User: The surface this minibinder covers on SsrA-binding protein from Vibrio spans a short helix, nearby strands and their loops.

Target: MKGKKQFLTENRKARHDYFFNEELEAGVVLKGWEVKSIKSGQIAMKEAYITFSNGECFIEGLSLTPVKGNAFITDEEKSRRKKLLLNKREISKLREKVQKDGITAIPYGLYLKNGLIKVMVVEAKGKKNHDKRQTVATRDWERSKARLLKSSL

Starting binder: DEEDKEEILELAKEFAEELKEYGIKVEVEEIKDENDPDSPPDLLIEFMDPDGNELAFLFDGEGDLEEFEEALEEGLEQFLKLVDDEDD

Co-folded model of the target and the binder:
């Protein structure tokens, strides 16, 4: 187990709903008022999720509350998507896993590293992902997996 | 660390002055922790350009000068990367 991270905020409920496979550390593009809100704890991230657009990766669904002195922040600005700072290889790999492997990318938490706010993105699978059709799909899935692995070489 | 704080603020000021000539505005704001008044304040550093690009980050008030130099360099690199992504 790696060293303990000191989260500014985290989505603890995700641990109950998902099995965590891997972690990815991403920078995030923030405005000054957003950094202040995050530092003061005026943020909720339980509705946060990852999206992909035009070869870039974003975090959406963060609920930020401006600290005093930022009265003109609109509702759209409060919930604007924020660009994640990942290299193009990392974005491509993550997008592929989400599209192909049944992986959900979850923004688990925000923390400080060397003064920069970072997002911990976890690659996870839902715990409630099996249903009554899972048994039949598992047999078909084994054959589909073999085909995909051959074509992915 | 008190000596490092004075040097950190001076470096931030010089860094902001240098970048001004390139059209990049750098602003630094001290943020105090009300729950621990004895702790050194954090620094909020903001990069901005005339095209409306902006990026902010927070530097831990307990960081030393070397860590601050690294944070400024990384922050500038991330800001310039943001500007380059908008070329298309």
């Amino acid at each position: 187990m790696k060293g303990k991270k000191q989260f500014l905020t985290e989505n603890r409920k995700a641990r109950h709903d998902y099995f965590f496979n891997e972690e990815l550390e991403a920078g995030v593009v923030l405005k000054g008022w957003e950094v202040k809100s995050i530092k003061s704890g005026q943020i909720a991230m339980k509705e946060a999720y990852i999206t992909f657009s035009n070869g870039e990766c974003f975090i959406e669904g963060l609920s930020l509350t401006p600290v005093k002195g930022n009265a003109f922040i609109t509702d759209e600005e409060k919930s604007r998507r924020k660009k994640l700072l990942l290299n193009k290889r990392e974005i491509s790999k993550l997008r592929e896993k989400v599209q192909k492997d049944g992986i959900t990318a979850i923004p688990y938490g925000l923390y400080l590293k060397n003064g920069l706010i970072k997002v911990m993105v976890v690659e996870a699978k839902g715990k409630k992902n099996h249903d009554k059709r899972q048994t039949v799909a598992t047999r078909d899935w084994e054959r589909s997996k073999a085909r995909l692995l051959k074509s992915s070489l | 660390d008190e000596e490092d704080k004075e040097e950190i603020l001076e470096l931030a000021k010089e860094f902001a002055e240098e970048l001004k000539e390139y059209g990049i505005k750098v602003e630094v704001e001290e943020i105090k922790d009300e729950n621990d008044p004895d702790s050194p304040p954090d620094l909020l550093i903001e990069f901005m350009d005339p095209d409306g690009n902006e990026l902010a980050f927070l530097f831990d008030g307990e960081g030393d000068l070397e860590e601050f130099e690294e944070a400024l360099e990384e922050g500038l690199e991330q800001f310039l990367k943001l500007v380059d992504d908008e070329d298309d």

How does the binder sit there?

Advisor: Its sheet lies against the target's Leu30, Val35 and Lys36, and its second helix reaches the target's Leu85, Leu116 and Lys118. All structures and binding outcomes here are computed, not measured.

User: What does the first step, L82V, do to affinity?

Advisor: Nothing meaningful; predicted affinity holds steady. Valine touches the target's Val29 as leucine does, so the shorter hydrophobic side chain seems sufficient. Leucine stays.

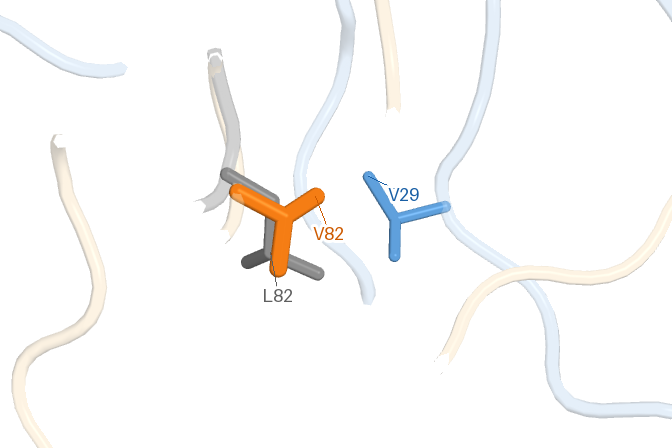
L82V by target Val29, old binder overlaid on the new pose, with the old side chain gray, the new orange and target residues blue. Only one of the repeated predictions is pictured each time, with dashes for its possible hydrogen bonds; the description keeps to bonds found in a majority of the models.

User: I only want changes that improve binding. Does F57Y/L58R/F59T qualify?

Advisor: It doesn't; predicted binding falls sharply, and no reliable pose emerges. The binder's Phe57 originally rests on target Leu116, and its Leu58 on target Val35 and Lys39. Arginine beside that lysine may be repelled, though any of the three changes could contribute.

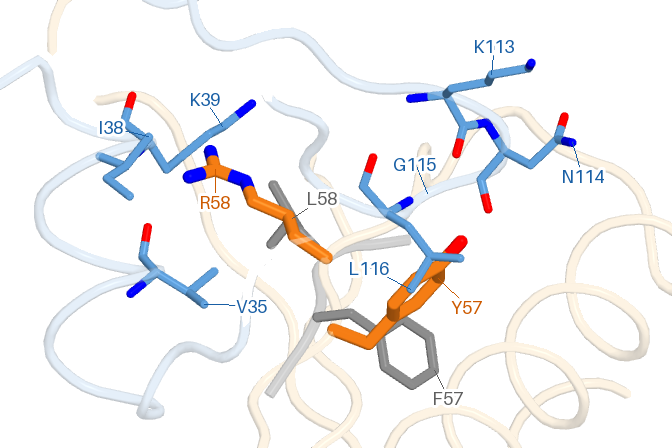
L58R and F57Y, overlaid on the earlier pose, near target Val35, Lys39 and Leu116.

User: Is L44F/F59R likely to make the binder stickier?

Advisor: No, likely far less sticky, with its placement uncertain. Binder Leu44 fits against the target's Gly32, Val35 and Lys36, where a ring might crowd the helix. Binder Phe59 only grazes the target, so arginine there might instead disturb the binder's fold.

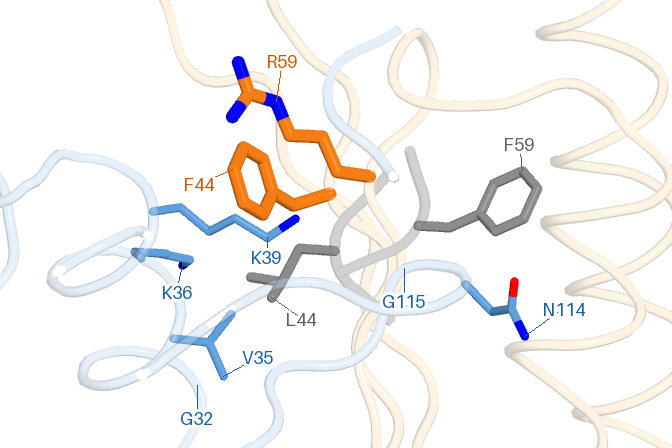
L44F and F59R near target Gly32, Val35, Lys36 and Gly115.

User: Does I31K/Q78V make the association less stable?

Advisor: Yes, much less stable in the prediction, which finds no dependable pose. Binder Ile31 leans on target Lys36, so lysine would bring like charges together. Valine may also be too short to match binder Gln78's contact with target Leu85.

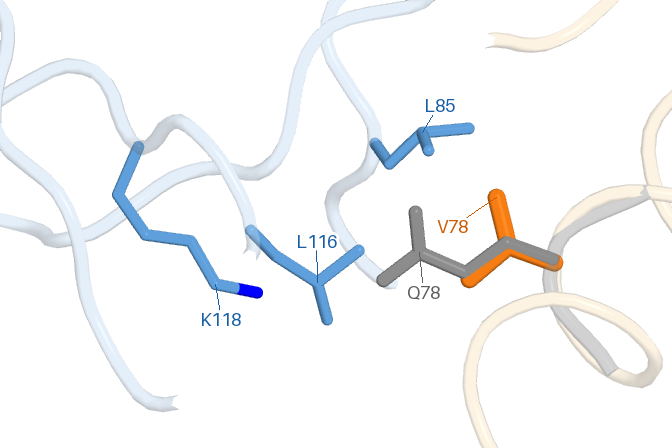
Q78V, overlaid on the earlier pose, near target Leu85, Leu116 and Lys118.

User: True or false: A56L/D85W would boost affinity.

Advisor: False; predicted affinity plunges, and the binder has no clear placement. Its Ala56 makes a backbone hydrogen bond with target Leu30, which extra bulk could strain. Tryptophan also cannot reproduce binder Asp85's salt bridge with target Lys83.

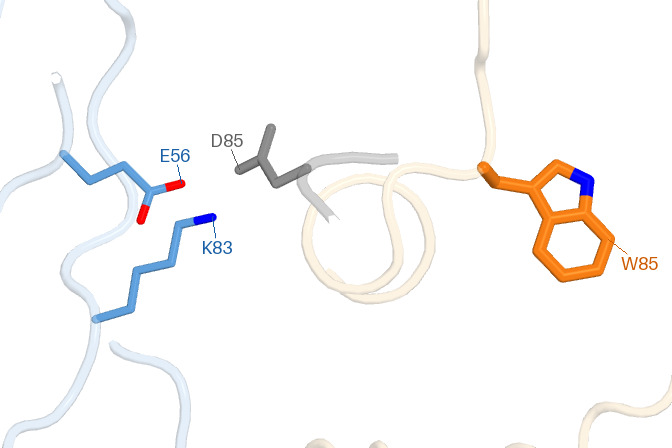
D85W, overlaid on the earlier pose, near target Glu56 and Lys83.

User: What does L58M do to affinity?

Advisor: It raises predicted affinity. On the binder's third strand, methionine keeps leucine's contacts with target Val35 and Lys39 and the backbone bond to Gly115, and also reaches Lys36. Its flexible chain probably fits better along the lysines' hydrocarbon stems. This becomes the best design so far, the base for what follows.

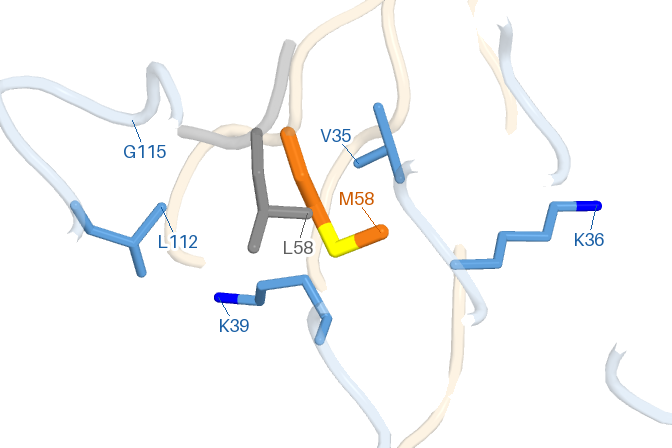
L58M among target Val35, Lys36 and Lys39.

User: Does E54A qualify as an improvement?

Advisor: It doesn't; predicted binding goes down. Binder Glu54 lies along target Lys31, whereas alanine merely brushes Val29 and Leu30. Binder Glu46 also loses touch with target Gly32. Length and negative charge probably both suit the lysine, so glutamate stays.

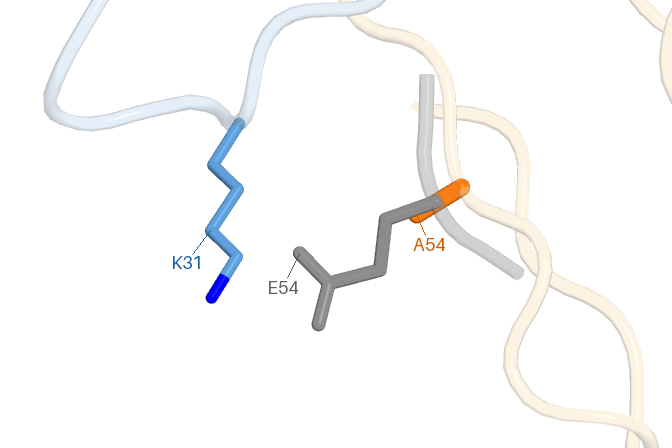
E54A beside target Lys31.

User: Is Q78D/D84E likely to make it stickier?

Advisor: Yes, likely stickier. On the binder's second helix, Asp78 keeps glutamine's contacts with target Leu85 and Leu116 and adds a salt bridge to Lys118. That plausibly outweighs some lost sheet contacts, though binder Glu84, with no lasting target contact, could contribute too. Both changes carry forward.

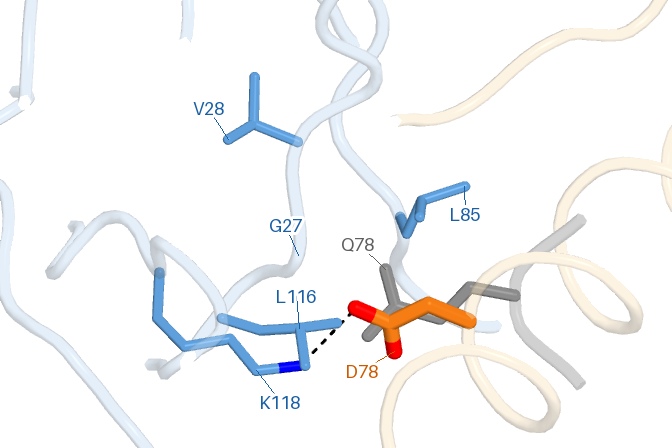
Q78D near target Leu85, Leu116 and Lys118.

User: Does E74F/D78S make the association less stable?

Advisor: Yes, it is predicted to be far less stable. Both binder acids lose their salt bridges to target Lys118, and the pose shifts. Phenylalanine touches only target Leu116, and serine scarcely reaches Leu85. Negative charge seems valuable here.

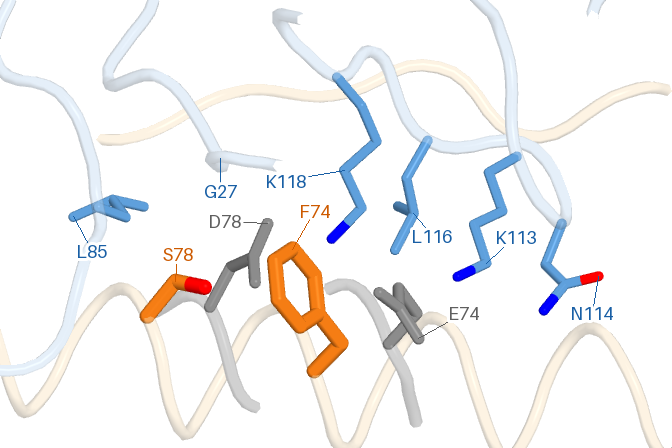
E74F and D78S near target Leu85, Leu116 and Lys118.

User: True or false: D51N/E86A would boost affinity.

Advisor: True, predicted affinity goes up. Binder position 51, in a loop, has no persistent target contact either way, and Ala86 newly skims target Lys83. Binder Leu55 now meets target Val29, but the contacts don't clearly explain the gain. Both changes are kept.

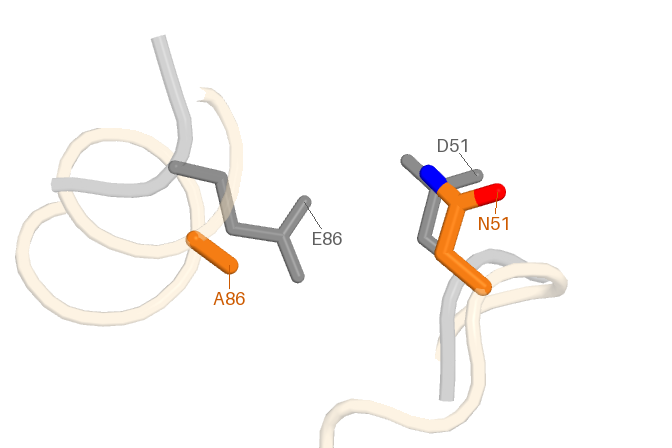
E86A and D51N, with no target residue close enough to draw.

User: What does A71S/E74L do to affinity?

Advisor: It greatly lowers predicted affinity, leaving no trustworthy pose. Binder Ala71 only grazes target Asn114 and Leu116, while binder Glu74 rests on both and pairs with Lys118. Replacing that acid with leucine is the likelier cause.

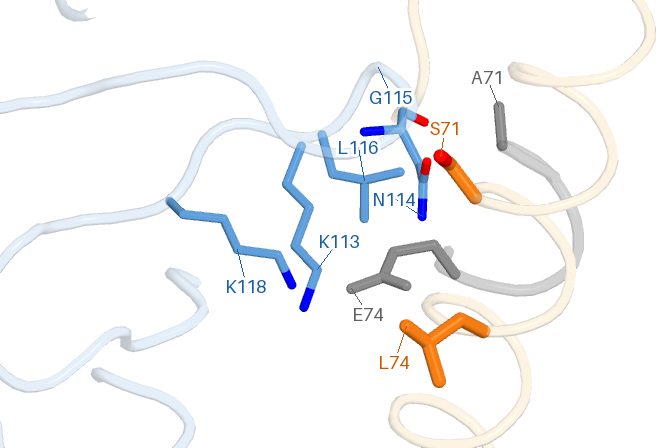
E74L and A71S, overlaid on the earlier pose, near target Asn114, Leu116 and Lys118.

User: Does E30L/D42N/K81Q count as an improvement?

Advisor: It does; predicted binding goes up. Binder Gln81 keeps lysine's contact with target Leu85, and its amide hydrogen-bonds to the backbone of Leu86. Binder Glu74 also gains a hydrogen bond to target Asn114. Binder positions 30 and 42 make no lasting contact before or after, so glutamine is the plausible contributor. All three carry forward.

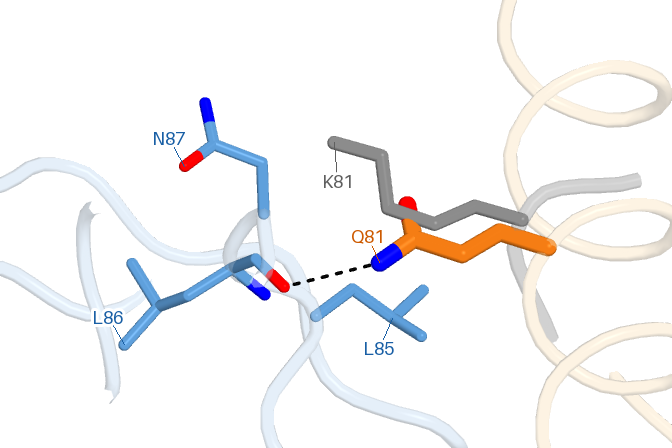
K81Q beside target Leu85, Leu86 and Asn87.

User: Is D4N/F57L/Q81M likely to make it stickier?

Advisor: No, likely much less sticky. Binder Met81 still touches target Leu85 but loses the hydrogen bond to Leu86. Binder Leu57 still meets target Leu116, though it may fill the space less well than a ring. Binder position 4 stays out of steady contact.

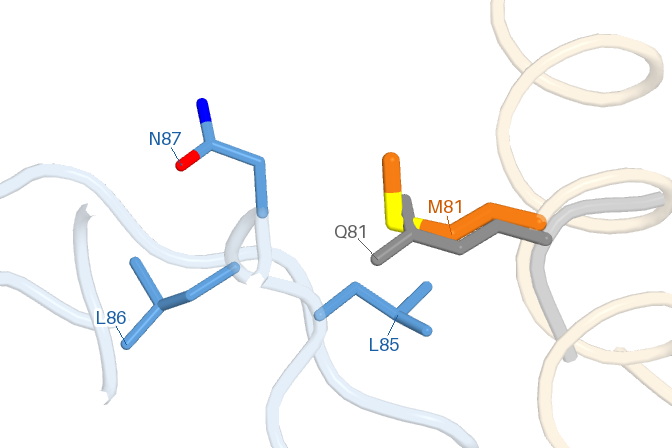
Q81M beside target Leu85, Leu86 and Asn87.

User: Does L44I make the association less stable?

Advisor: Yes, predicted stability drops. Binder Leu44 now rests on target Gly32 and Val35; isoleucine trades Gly32 for Lys36. The two are the same size, so branching nearer the backbone probably fits this helix less well.

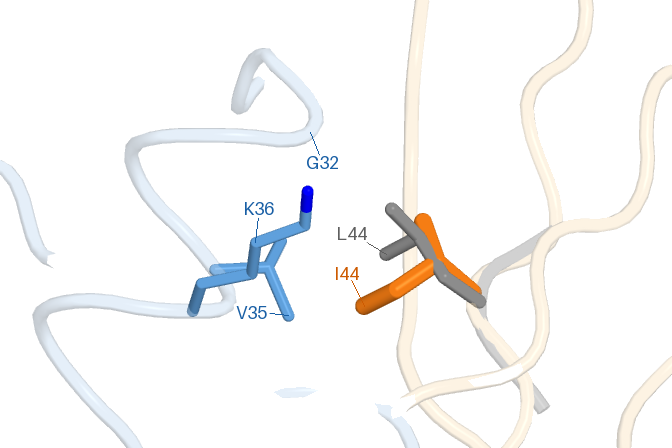
L44I against target Gly32, Val35 and Lys36.

User: True or false: A56L/M58D would boost affinity.

Advisor: False; predicted affinity falls steeply, with no convincing pose. Despite the nearby lysines, aspartate probably cannot replace binder Met58's packing on target Val35, Lys36 and Lys39. Leucine may again crowd binder position 56 against target Leu30 and Lys31, though it is never tried alone.

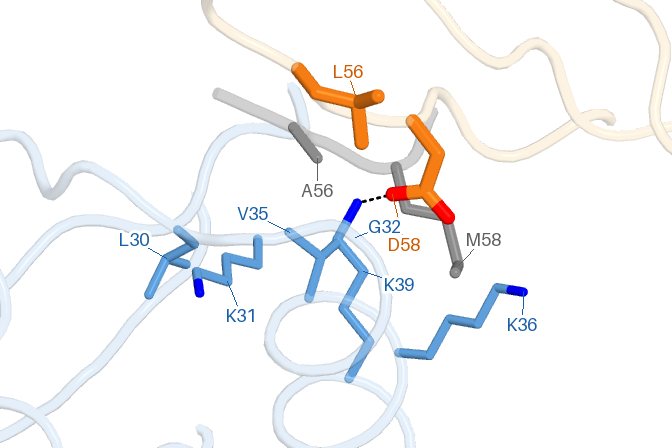
M58D and A56L near target Leu30, Lys31, Val35 and Lys39.

User: What does L44Y/F57I/E74Q do to affinity?

Advisor: It lowers predicted affinity substantially. Binder Tyr44 swaps target Gly32 for Lys36, as isoleucine does. Binder Ile57 and Gln74 still touch target Leu116, but glutamine loses both the Lys118 salt bridge and the Asn114 hydrogen bond. The effects can't be separated.

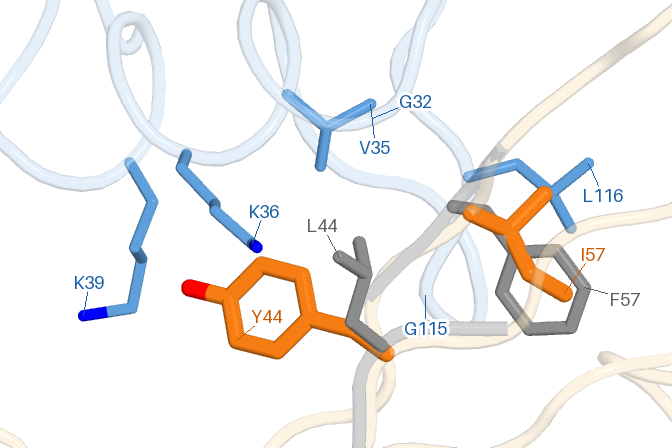
L44Y and F57I near target Gly32, Val35, Lys36 and Leu116.

User: Does F57L/D78N/L82Y qualify as an improvement?

Advisor: It doesn't; predicted binding drops heavily. Binder Leu57 retains target Leu116, but neutral Asn78 forfeits the salt bridge to target Lys118, and Tyr82 keeps target Val29 while losing Lys83. The hydrogen bonds from binder Glu74 and Gln81 vanish too, suggesting the helix sits less well.

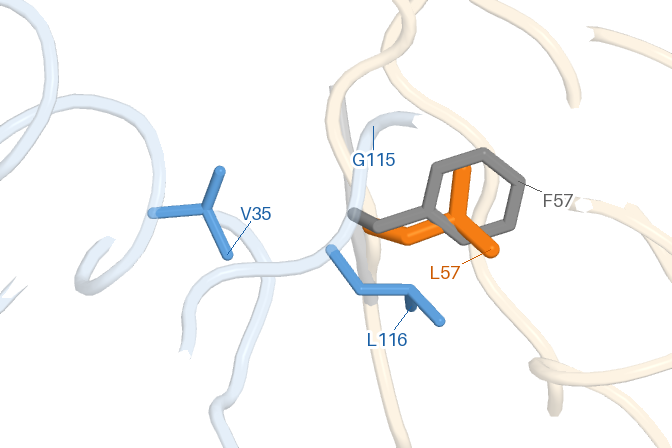
F57L near target Val35, Gly115 and Leu116.

User: Is D64S/E70I/A71S likely to make it stickier?

Advisor: Yes, likely stickier. Binder Ile70 rests on target Asn114, which glutamate only brushes, and Ser71's hydroxyl bonds to that residue's backbone, as alanine cannot. Binder position 64 has no steady contact either way. The firmer grip on this loop may offset binder Glu74 losing its salt bridge to target Lys118. All three changes are kept.

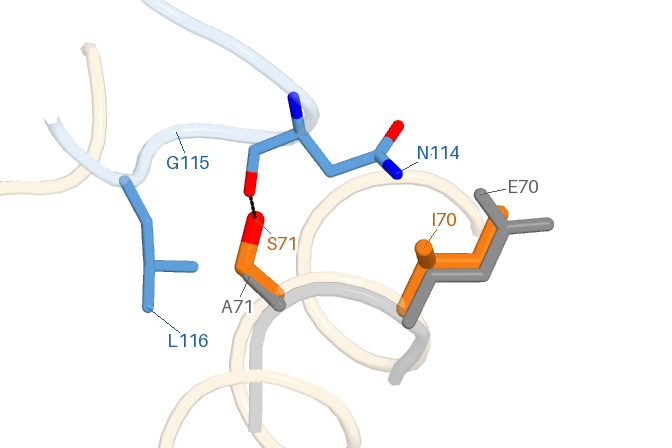
A71S and E70I near target Asn114, Gly115 and Leu116.

User: Which design comes out best overall?

Advisor: That last one, predicted to bind far better than the start, with a confidently modelled interface.

Final binder: DEEDKEEILELAKEFAEELKEYGIKVEVELIKDENDPDSPPNLLIEFMDPNGNELAFMFDGEGSLEEFEISLEEGLEDFLQLVEDADD

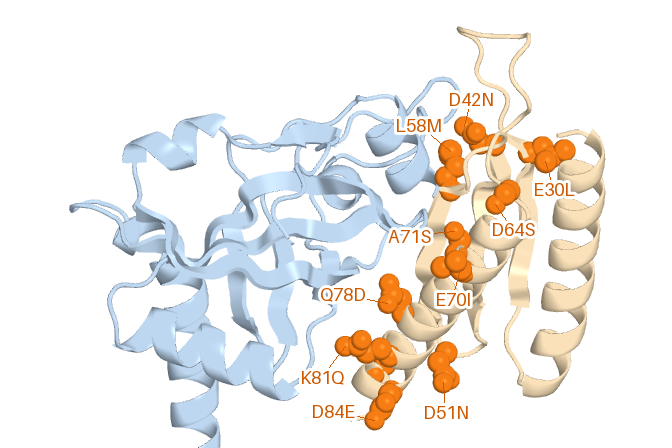
The final complex, target pale blue and binder pale orange, with side chains that differ from the start as orange spheres.

User: So what does this target want from a binder?

Advisor: On the binder's sheet, the predictions favor Leu44 and Met58 against the target helix around Val35, and Glu54 beside target Lys31; single changes support all three. They also lean toward a small Ala56, bonded to target Leu30's backbone, and Phe57 on target Leu116.

On the binder's helix, where evidence comes mostly from combined changes, they favor Asp78 paired with target Lys118, Asp85 with target Lys83, and Gln81 bonded to target Leu86. Binder Ile70, Ser71 and Glu74 supply packing and hydrogen bonds around target Asn114, while leucine or valine at 82 covers target Val29.

They argue against charge at binder position 58, lysine at 31, isoleucine or rings at 44, bulk at 56, and removing the acids at 54, 74 and 78.